# Editing a minibinder against a HAD family hydrolase

Our target is a HAD family hydrolase from Thermoprotei.

Target sequence: MFLCRNQVNDVYEVLRRNSYVLDFDGVLVHRFPQVMDSLSARKELAKAMIEYGFSVDEIKNYTDPYDLIKLCYGTWGIHDKFELLSNILKRYEVYAIPKVVVDLRAGELLETLIRKGKNVYISSLQSSSIIYFFLKKLRVPLDKVRVCGRDAGGRPKPYPDQLIGLVGEDSVVIGDSLTDGYLARNINSRFIGLDTGGYTCYELCDVGAVAVFSSVDELLNYI

Starting binder: MKVTKKGLYIDGKLIIPAKDEEDKKELEEILEKYFPGGKEEPKDIDESVLDFFDELWDLSERQRR

Structure prediction before any mutation:
């Protein structure tokens, strides 16, 4: 565990909160961008976005299909054009399913939180179909988890849209990216980082992480 | 979509490897079950497509054992 200028008791205070907002990629499953045909996904999204009115200059700086999706809903919101692009990306996500790795402790994490009576939310840039697919494989009672995927309505993270009225100060966001830190800020929550997404512990601390864990296995020692 | 000695290919990319002839036969059976006579890739993701990938996931998990 890397402490971001915090004490161990600050970590326990945050983890005792009643609502948990969990990222999907880098927390419950791994290697999605690595096993997905992200180059083809990015190419197809870019072509559609240009046809819909984005300039080449706006798009050329983003090499990751998820950055293009974020640019889309950041610019246009979630109306019909966003839904078309989201469905393009969904095909690539579904084709990647057989290669995706479930975290060895994902089932235990979710079971532990549910058993402790926590309110559990999944906040992800993945489509809800993918999230539900893996929650079923993990044998999670689907009425015990709220899924806030890319297509759940309202703008996805880091915007607070999907979580307004549901979570606030008595919550913790757990994720592996800067987007999760910004989400935590935008919903007046706290952030616990995971070292699974290619960001340094210092980068995660800079966006407000209380601590950074190396894995869900390590995190479970504190829950 | 096609099955070769190496495994199941979708859009020219290997999605699931076949470790042996038994894997290859199982992949062929799954492909025929959901896409009879099938060379066409799905245009839309519906429940049938997700069920196809559910069976592919189960095979992939058995390979990891």
């Amino acid at each position: 565990m890397f402490l971001c200028r915090n004490q161990v008791n600050d970590v326990y205070e945050v983890l005792r909160r009643n609502s948990y907002v969990l990222d999907f990629d880098g927390v419950l499953v791994h290697r999605f961008p690595q096993v997905m045909d992200s180059l083809s996904a990015r190419k197809e999204l870019a072509k559609a976005m240009i046809e819909y009115g984005f300039s080449v200059d706006e798009i050329k700086n983003y090499t990751d299909p998820y950055d293009l999706i974020k640019l889309c809903y950041g610019t246009w919101g979630i109306h019909d054009k966003f839904e078309l692009l989201s469905n393009i990306l969904k095909r690539y996500e579904v084709y990647a399913i057989p290669k995706v790795v479930v975290d060895l402790r994902a089932g235990e994490l979710l079971e532990t939180l549910i058993r402790k009576g926590k309110n559990v939310y999944i906040s992800s840039l993945q489509s809800s179909s993918i999230i539900y697919f893996f929650l079923k494989k993990l044998r999670v009672p689907l009425d015990k988890v709220r899924v806030c995927g890319r297509d759940a309505g309202g703008r996805p993270k880091p915007y607070p849209d999907q979580l307004i009225g549901l979570v606030g100060e008595d919550s913790v966001v757990i994720g592996d990216s800067l987007t999760d830190g910004y989400l935590a800020r935008n919903i007046n929550s706290r952030f616990i980082g995971l070292d699974t997404g290619g960001y340094t512990c210092y980068e995660l601390c800079d966006v407000g992480a209380v601590a950074v864990f190396s894995s869900v296995d390590e995190l479970l020692n504190y829950i | 979509m096609k099955v070769t000695k190496k495994g199941l290919y979708i859009d020219g990319k290997l999605i699931i490897p076949a470790k042996d002839e038994e894997d290859k036969k199982e992949l062929e059976e799954i492909l025929e079950k959901y896409f009879p006579g099938g060379k066409e890739e799905p245009k839309d993701i519906d429940e049938s497509v997700l069920d196809f990938f559910d069976e592919l996931w189960d095979l992939s998990e058995r390979q990891r054992r």

All the structures and binding effects we discuss are computed, not measured.

## The second helix and the loop before it

Trial 1 makes L14N+R64Y, and the predicted effect is negative. The binder's Leu14, on its third strand, has a backbone hydrogen bond to the target's Lys99, which asparagine only grazes. Arg64, on the second helix, hydrogen-bonds to the target backbone at Pro98 and Val100, while tyrosine finds no lasting partner. Either loss could matter. The starting design remains our reference.

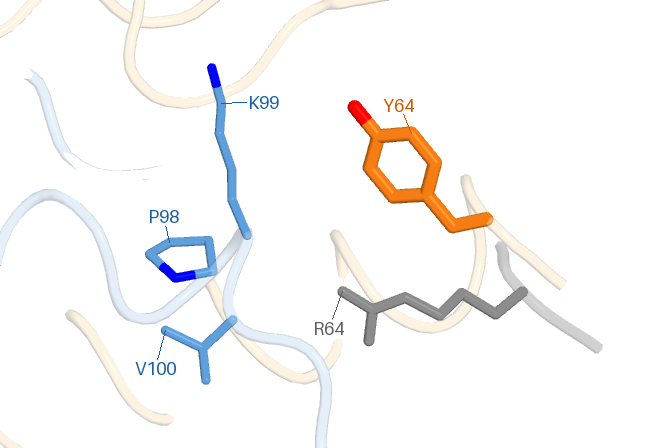
R64Y beside the target's Pro98, Lys99 and Val100, with the old side chain gray, the new one orange and target residues blue. Here and below, any dashes link polar atoms that lie close in one sampled model; the description keeps to bonds found in a majority of the models.

Trial 2 is F53I, which is predicted to be advantageous and becomes the reference. Phe53, on the second helix, rests against the target's Val94, Tyr95, Ile97 and Pro98, a largely hydrophobic patch. Isoleucine keeps these and adds Phe133. Elsewhere, the binder's Asp11 and Glu41 gain salt bridges to the target's Arg91, so the benefit may not be purely local.

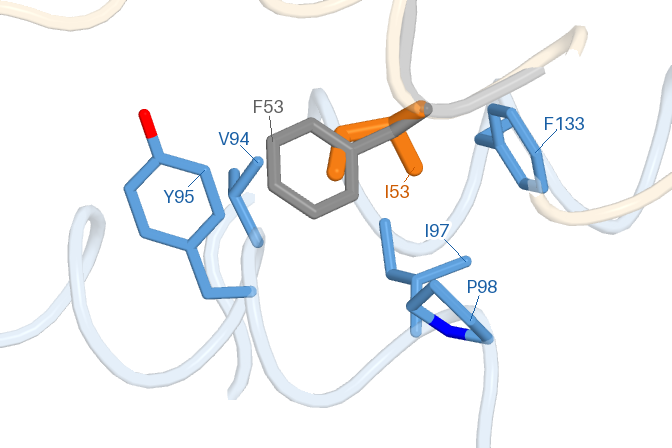
F53I with the target's Val94, Tyr95, Ile97, Pro98 and Phe133.

In trial 3, I45R+L50F is predicted to be severely damaging, so we keep the reference. The binder's Ile45, in the loop, lies against the target's Lys90, Arg91 and Val94, and Leu50, on the helix, also meets Val94. The variant has no reliable placement, so we cannot read its contacts. Added positive charge beside two basic residues is one suspect, and extra bulk at 50 is another.

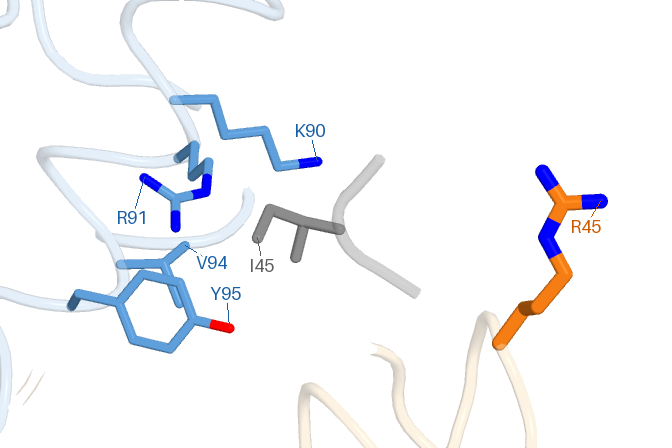
I45R, laid onto the earlier design's pose, with the target's Lys90, Arg91, Val94 and Tyr95.

For trial 4, K43L+V49L, the predicted effect is negative, and we drop the pair. The binder's Lys43 only brushes the target's Arg91, and leucine there holds no contact. On the helix, Leu49 reaches the target's Val94 as well as the Tyr95 that valine already touches. The binder's Ile15 loses the target's Lys99, but the contacts give no clear explanation.

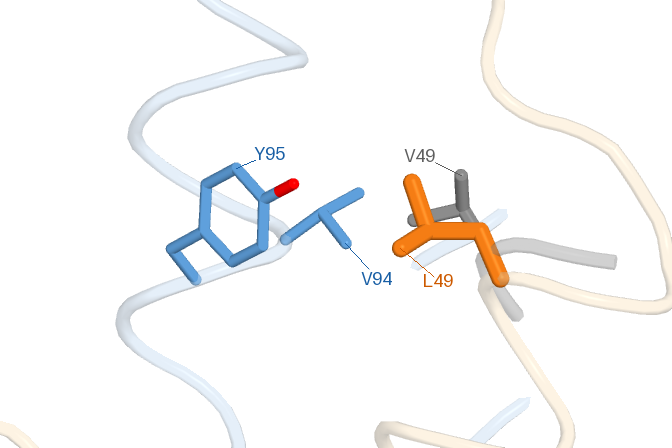
V49L with the target's Val94 and Tyr95.

Trial 5 makes I45K alone, with a strongly negative predicted effect, and the reference stands. Again the binder cannot be placed with confidence. Like arginine, lysine replaces a compact hydrophobic group with a positive charge, probably a poor match for the target's Val94, Lys90 and Arg91. Here a single edit is enough to do the harm.

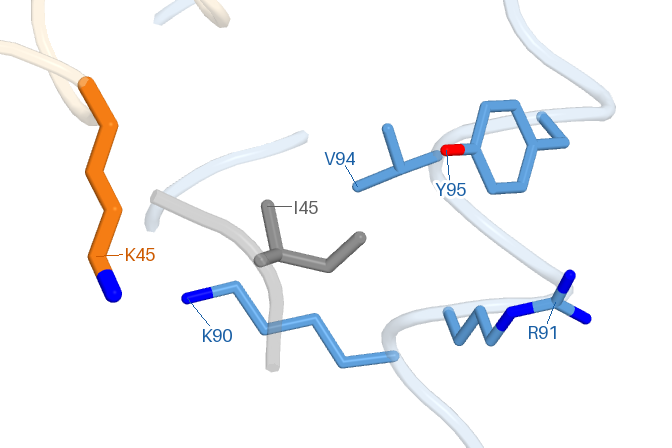
I45K, laid onto the earlier design's pose, with the target's Lys90, Arg91, Val94 and Tyr95.

## The helix face and its neighbours

Trial 6, D54S, is predicted to be advantageous, and we carry it forward. The binder's Asp54 touches the target's Phe133 and forms a salt bridge with Lys137. Serine keeps the first contact and turns the second into a hydrogen bond. The binder's Trp57 also gains a hydrogen bond to the target backbone at Val100, though Arg64 loses its bond to Pro98. A small neutral group may sit more easily beside an aromatic ring than a charge does.

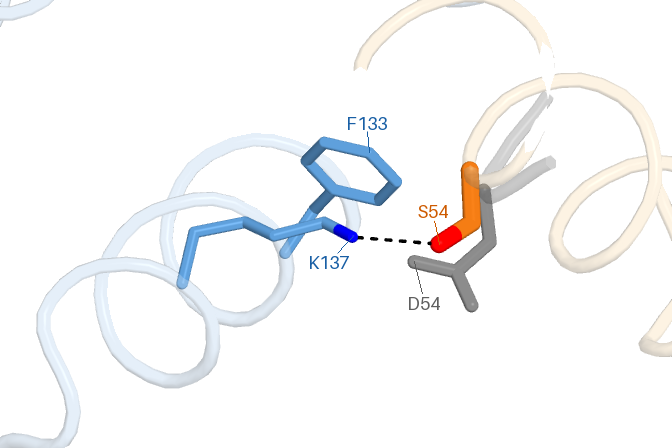
D54S with the target's Phe133 and Lys137.

With I53F+S60A in trial 7, the predicted effect is positive, giving a new reference. Restoring the binder's Phe53 gives up the target's Phe133 but keeps the rest of the patch. Further along the helix, alanine cannot make Ser60's hydrogen bond to the backbone of the target's Pro98 and just skims that residue. The binder's Arg64 regains its bond there, and Ser54 adds a backbone hydrogen bond to the target's Lys137. We cannot divide the credit between the edits.

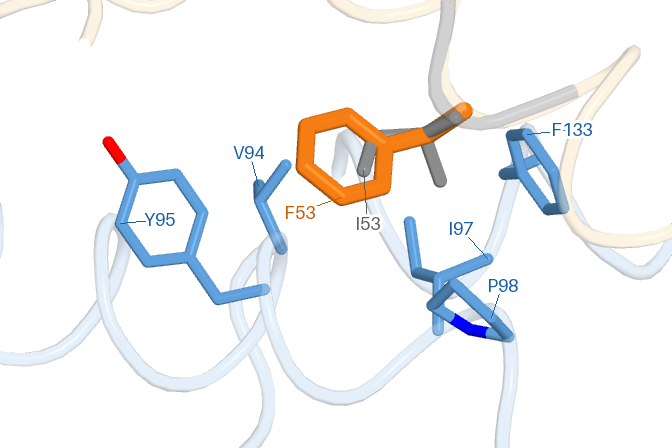
I53F with the target's Val94, Tyr95, Ile97, Pro98 and Phe133.

Trial 8 combines I16V+S48T, and the pair is predicted to be advantageous, so it joins the reference. On the binder's third strand, Val16 rests on the target's Pro98 just as isoleucine does. Neither serine nor threonine at helix position 48 holds a target contact. The contacts leave this gain unexplained.

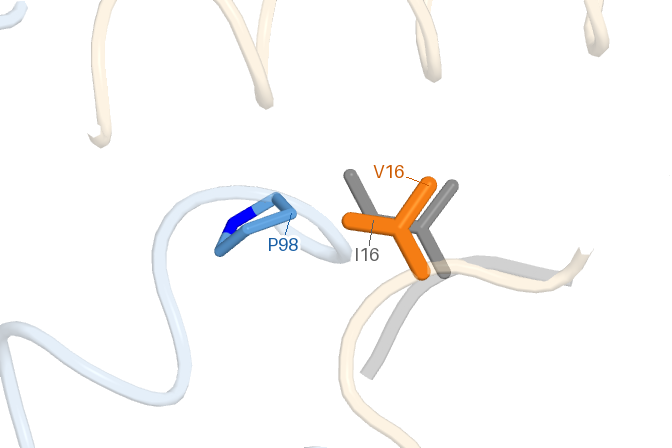
I16V with the target's Pro98.

Trial 9 tries F53I+R64N, which is predicted to be damaging and is set aside. The binder's Ile53 again adds the target's Phe133. Asn64, however, loses arginine's hydrogen bonds to the target backbone at Pro98 and Val100, along with its contact with Val101. Asparagine is probably too short to reach them, though either edit could be responsible.

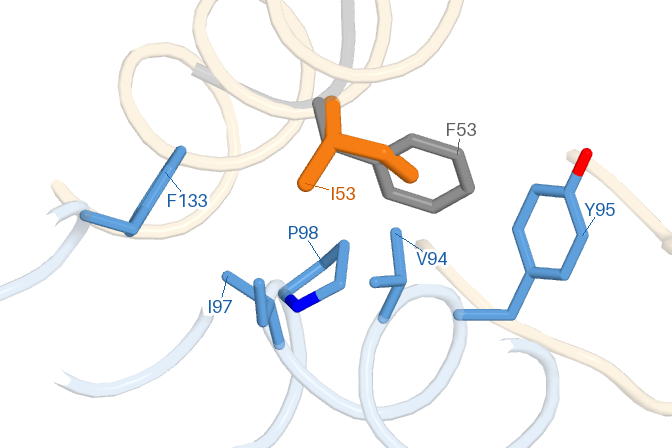
F53I with the target's Val94, Tyr95, Ile97, Pro98 and Phe133.

For E41D+R65Q in trial 10, the predicted effect is positive, and this becomes the reference. Loop position 41 of the binder grazes the target's Tyr95 with either acid, and terminal position 65 has no stable partner before or after. The binder's Asp11 gains contact with Tyr95, but also approaches the target's like-charged Asp37, while the binder's Lys43 nears the target's Arg91. These mixed changes offer no clear reason for the result.

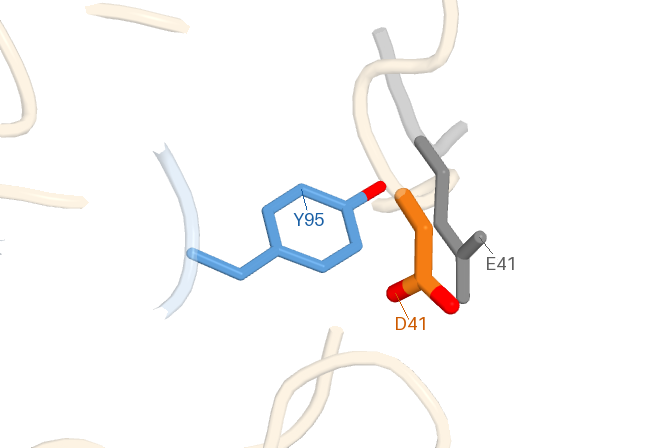
E41D with the target's Tyr95.

## Around the target's Tyr95, Pro98 and Phe133

Trial 11 makes S54E+W57I, and the predicted effect is strongly negative. The binder's Trp57, on the second helix, spans the target's Ile97, Pro98, Val102, Phe133, Phe134 and Lys137, and hydrogen-bonds to the backbone of Val100. Isoleucine loses Val102, Phe134 and that bond. The binder's Glu54 also forfeits serine's hydrogen bonds to Lys137. A less well filled hydrophobic site is a likely contributor, and we keep the reference.

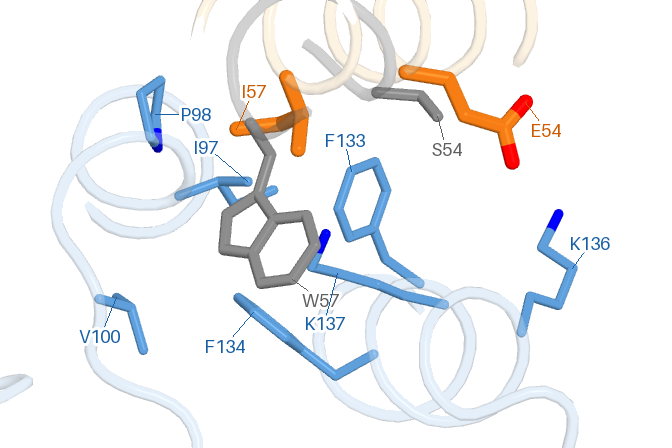
S54E+W57I with the target's Ile97, Pro98, Val100, Phe133, Phe134, Lys136 and Lys137.

In trial 12, P42F+L56I is predicted to be damaging and goes no further. The binder's Pro42 lies against the target's Tyr95 and makes a backbone hydrogen bond to it, whereas phenylalanine keeps only the packing. Helix position 56 touches the target's Pro98 either way. The binder's Ile45 also loses the target's Arg91, so proline's rigidity may help hold this loop in position.

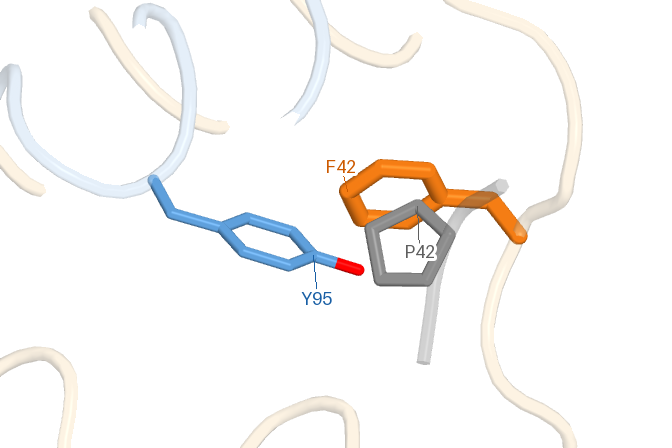
P42F with the target's Tyr95.

Trial 13 returns to F53I alone, and this time the predicted effect is negative, so phenylalanine stays. The binder's Ile53 gains the target's Phe133 but now loses Tyr95, as do the binder's Asp11 and Pro42. Compare trial 2, where the same edit keeps its own contact with Tyr95 and is favored. The preferred side chain here seems to depend on the rest of the binder.

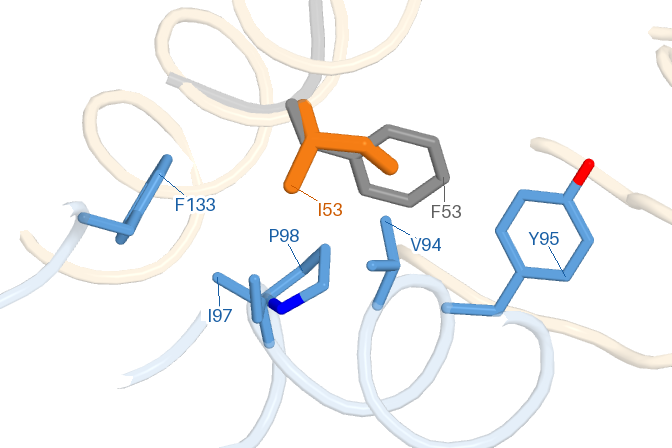
F53I with the target's Val94, Tyr95, Ile97, Pro98 and Phe133.

Trial 14, V16L+W57N, is predicted to be very damaging, and the reference is unchanged. The binder's Leu16 still meets the target's Pro98. Asn57 hydrogen-bonds to the target's Lys137 and to the backbone of Ile97 and Val100, but loses Val102, Phe133 and Phe134. The edits are not separated, yet it appears that polar bonds make a poor substitute for a large ring covering hydrophobic surface.

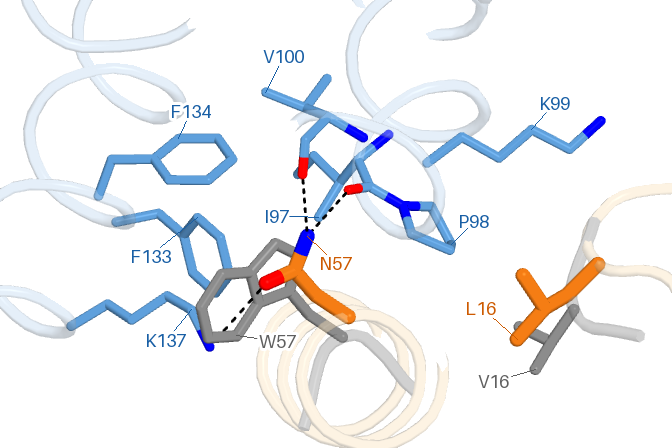
V16L+W57N with the target's Ile97, Pro98, Lys99, Val100, Phe133, Phe134 and Lys137.

## The strands, helix and loop together

For D11L in trial 15, the predicted effect is strongly negative, and we retain aspartate. The binder's Asp11, in the turn between the second and third strands, touches the target's Tyr95 and sits near its Asp37. Leucine keeps Tyr95 and removes the like-charge pairing, but the whole binder shifts. Its Ile10 leaves Tyr95, Lys13 loses a salt bridge to Asp37, and Leu14 loses its backbone bond to the target's Lys99. Aspartate often suits tight turns and may be supporting this one.

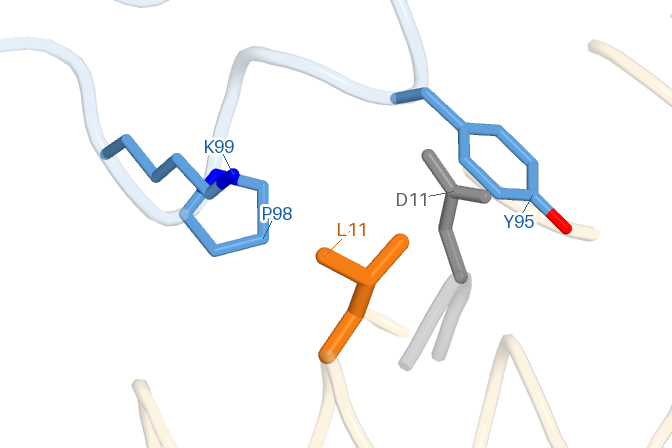
D11L, with the old binder laid onto the new pose, beside the target's Tyr95, Pro98 and Lys99.

Trial 16 pairs I15K+F53M, predicted to be damaging, so neither is kept. On the binder's third strand, Ile15 contacts the target's Pro98, while lysine meets Tyr95 instead. The binder's Met53 keeps phenylalanine's partners and adds the target's Phe133, but Ala60 loses Pro98 and Pro42 loses its packing against Tyr95. Poorer coverage of the target's proline is one possible cause.

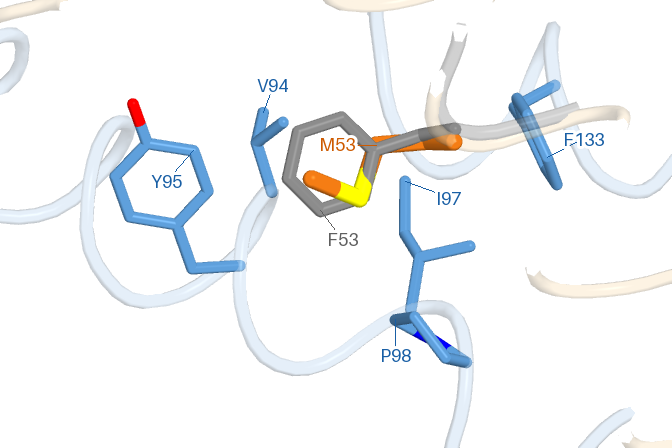
F53M with the target's Val94, Tyr95, Ile97, Pro98 and Phe133.

With W57L+R64Y in trial 17, the predicted effect is strongly negative, and the reference holds. Like isoleucine, the binder's Leu57 misses the target's Val102 and Phe134 and cannot supply the hydrogen bond to Val100. Tyr64 again has no lasting partner. Both edits remove links to the same stretch of target backbone, and both may contribute.

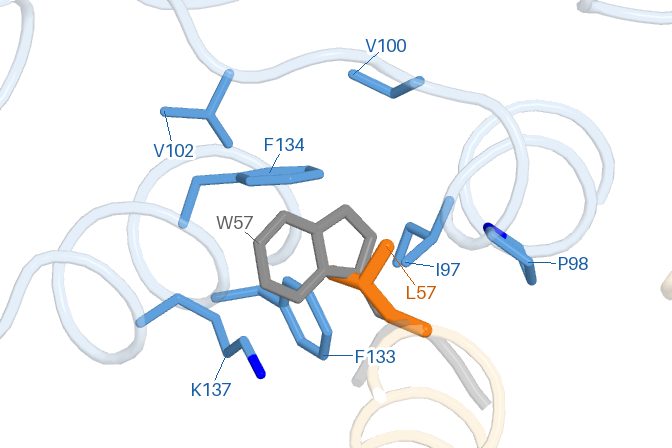
W57L with the target's Ile97, Pro98, Val100, Val102, Phe133, Phe134 and Lys137.

Trial 18 makes K43T+L50V, which is predicted to be severely damaging and is discarded. The binder's Thr43 removes a positive charge near the target's Arg91 and makes no stable contact. Val50 loses leucine's hold on the target's Val94 and only brushes Phe133, while the binder's Asp11 leaves the target's Tyr95. Lost hydrophobic packing may outweigh any relief of repulsion, though neither edit is tested alone.

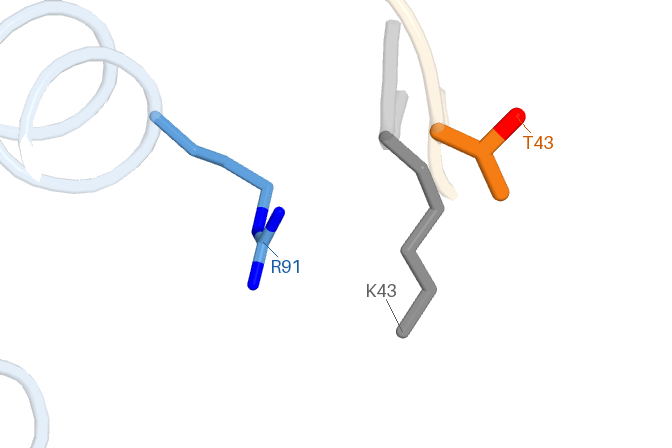
K43T with the target's Arg91.

## The whole interface

The best design is the reference from trial 10, carrying I16V+E41D+S48T+D54S+S60A+R65Q. Its predicted binding is far better than the start's, and its interface is modelled with confidence.

Final binder: MKVTKKGLYIDGKLIVPAKDEEDKKELEEILEKYFPGGKEDPKDIDETVLDFFSELWDLAERQRQ

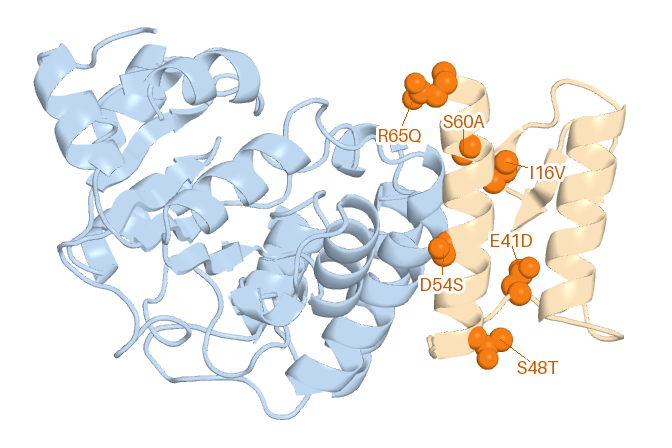
The final complex, with the target pale blue, the binder pale orange and side chains that differ from the start as orange spheres.

So what does this target want? The predictions favor hydrophobic coverage from its Val94 and Tyr95, past Pro98, to Phe133 and Phe134. On the binder, that means a large aromatic Trp57, aliphatic Ile45 and Leu50, and a hydrophobic residue at 53, with phenylalanine preferred in the final setting. Nonpolar residues at 15, 16, 56 and 60 surround the target's Pro98.

At the polar edges, the predictions favor a long hydrogen-bond donor, the binder's Arg64, reaching the target backbone, and a small neutral Ser54 beside the target's Lys137, with the binder's Asp58 supplying the salt bridge. They also favor keeping the binder's Pro42 and Asp11, which may shape their loops.

They argue against positive charge at binder position 45 and against smaller side chains at 57, although Trp57 is only ever replaced alongside another edit. And they warn against removing a charge just because it looks repulsive, since replacing the binder's Asp11 with leucine unsettles the whole modelled pose.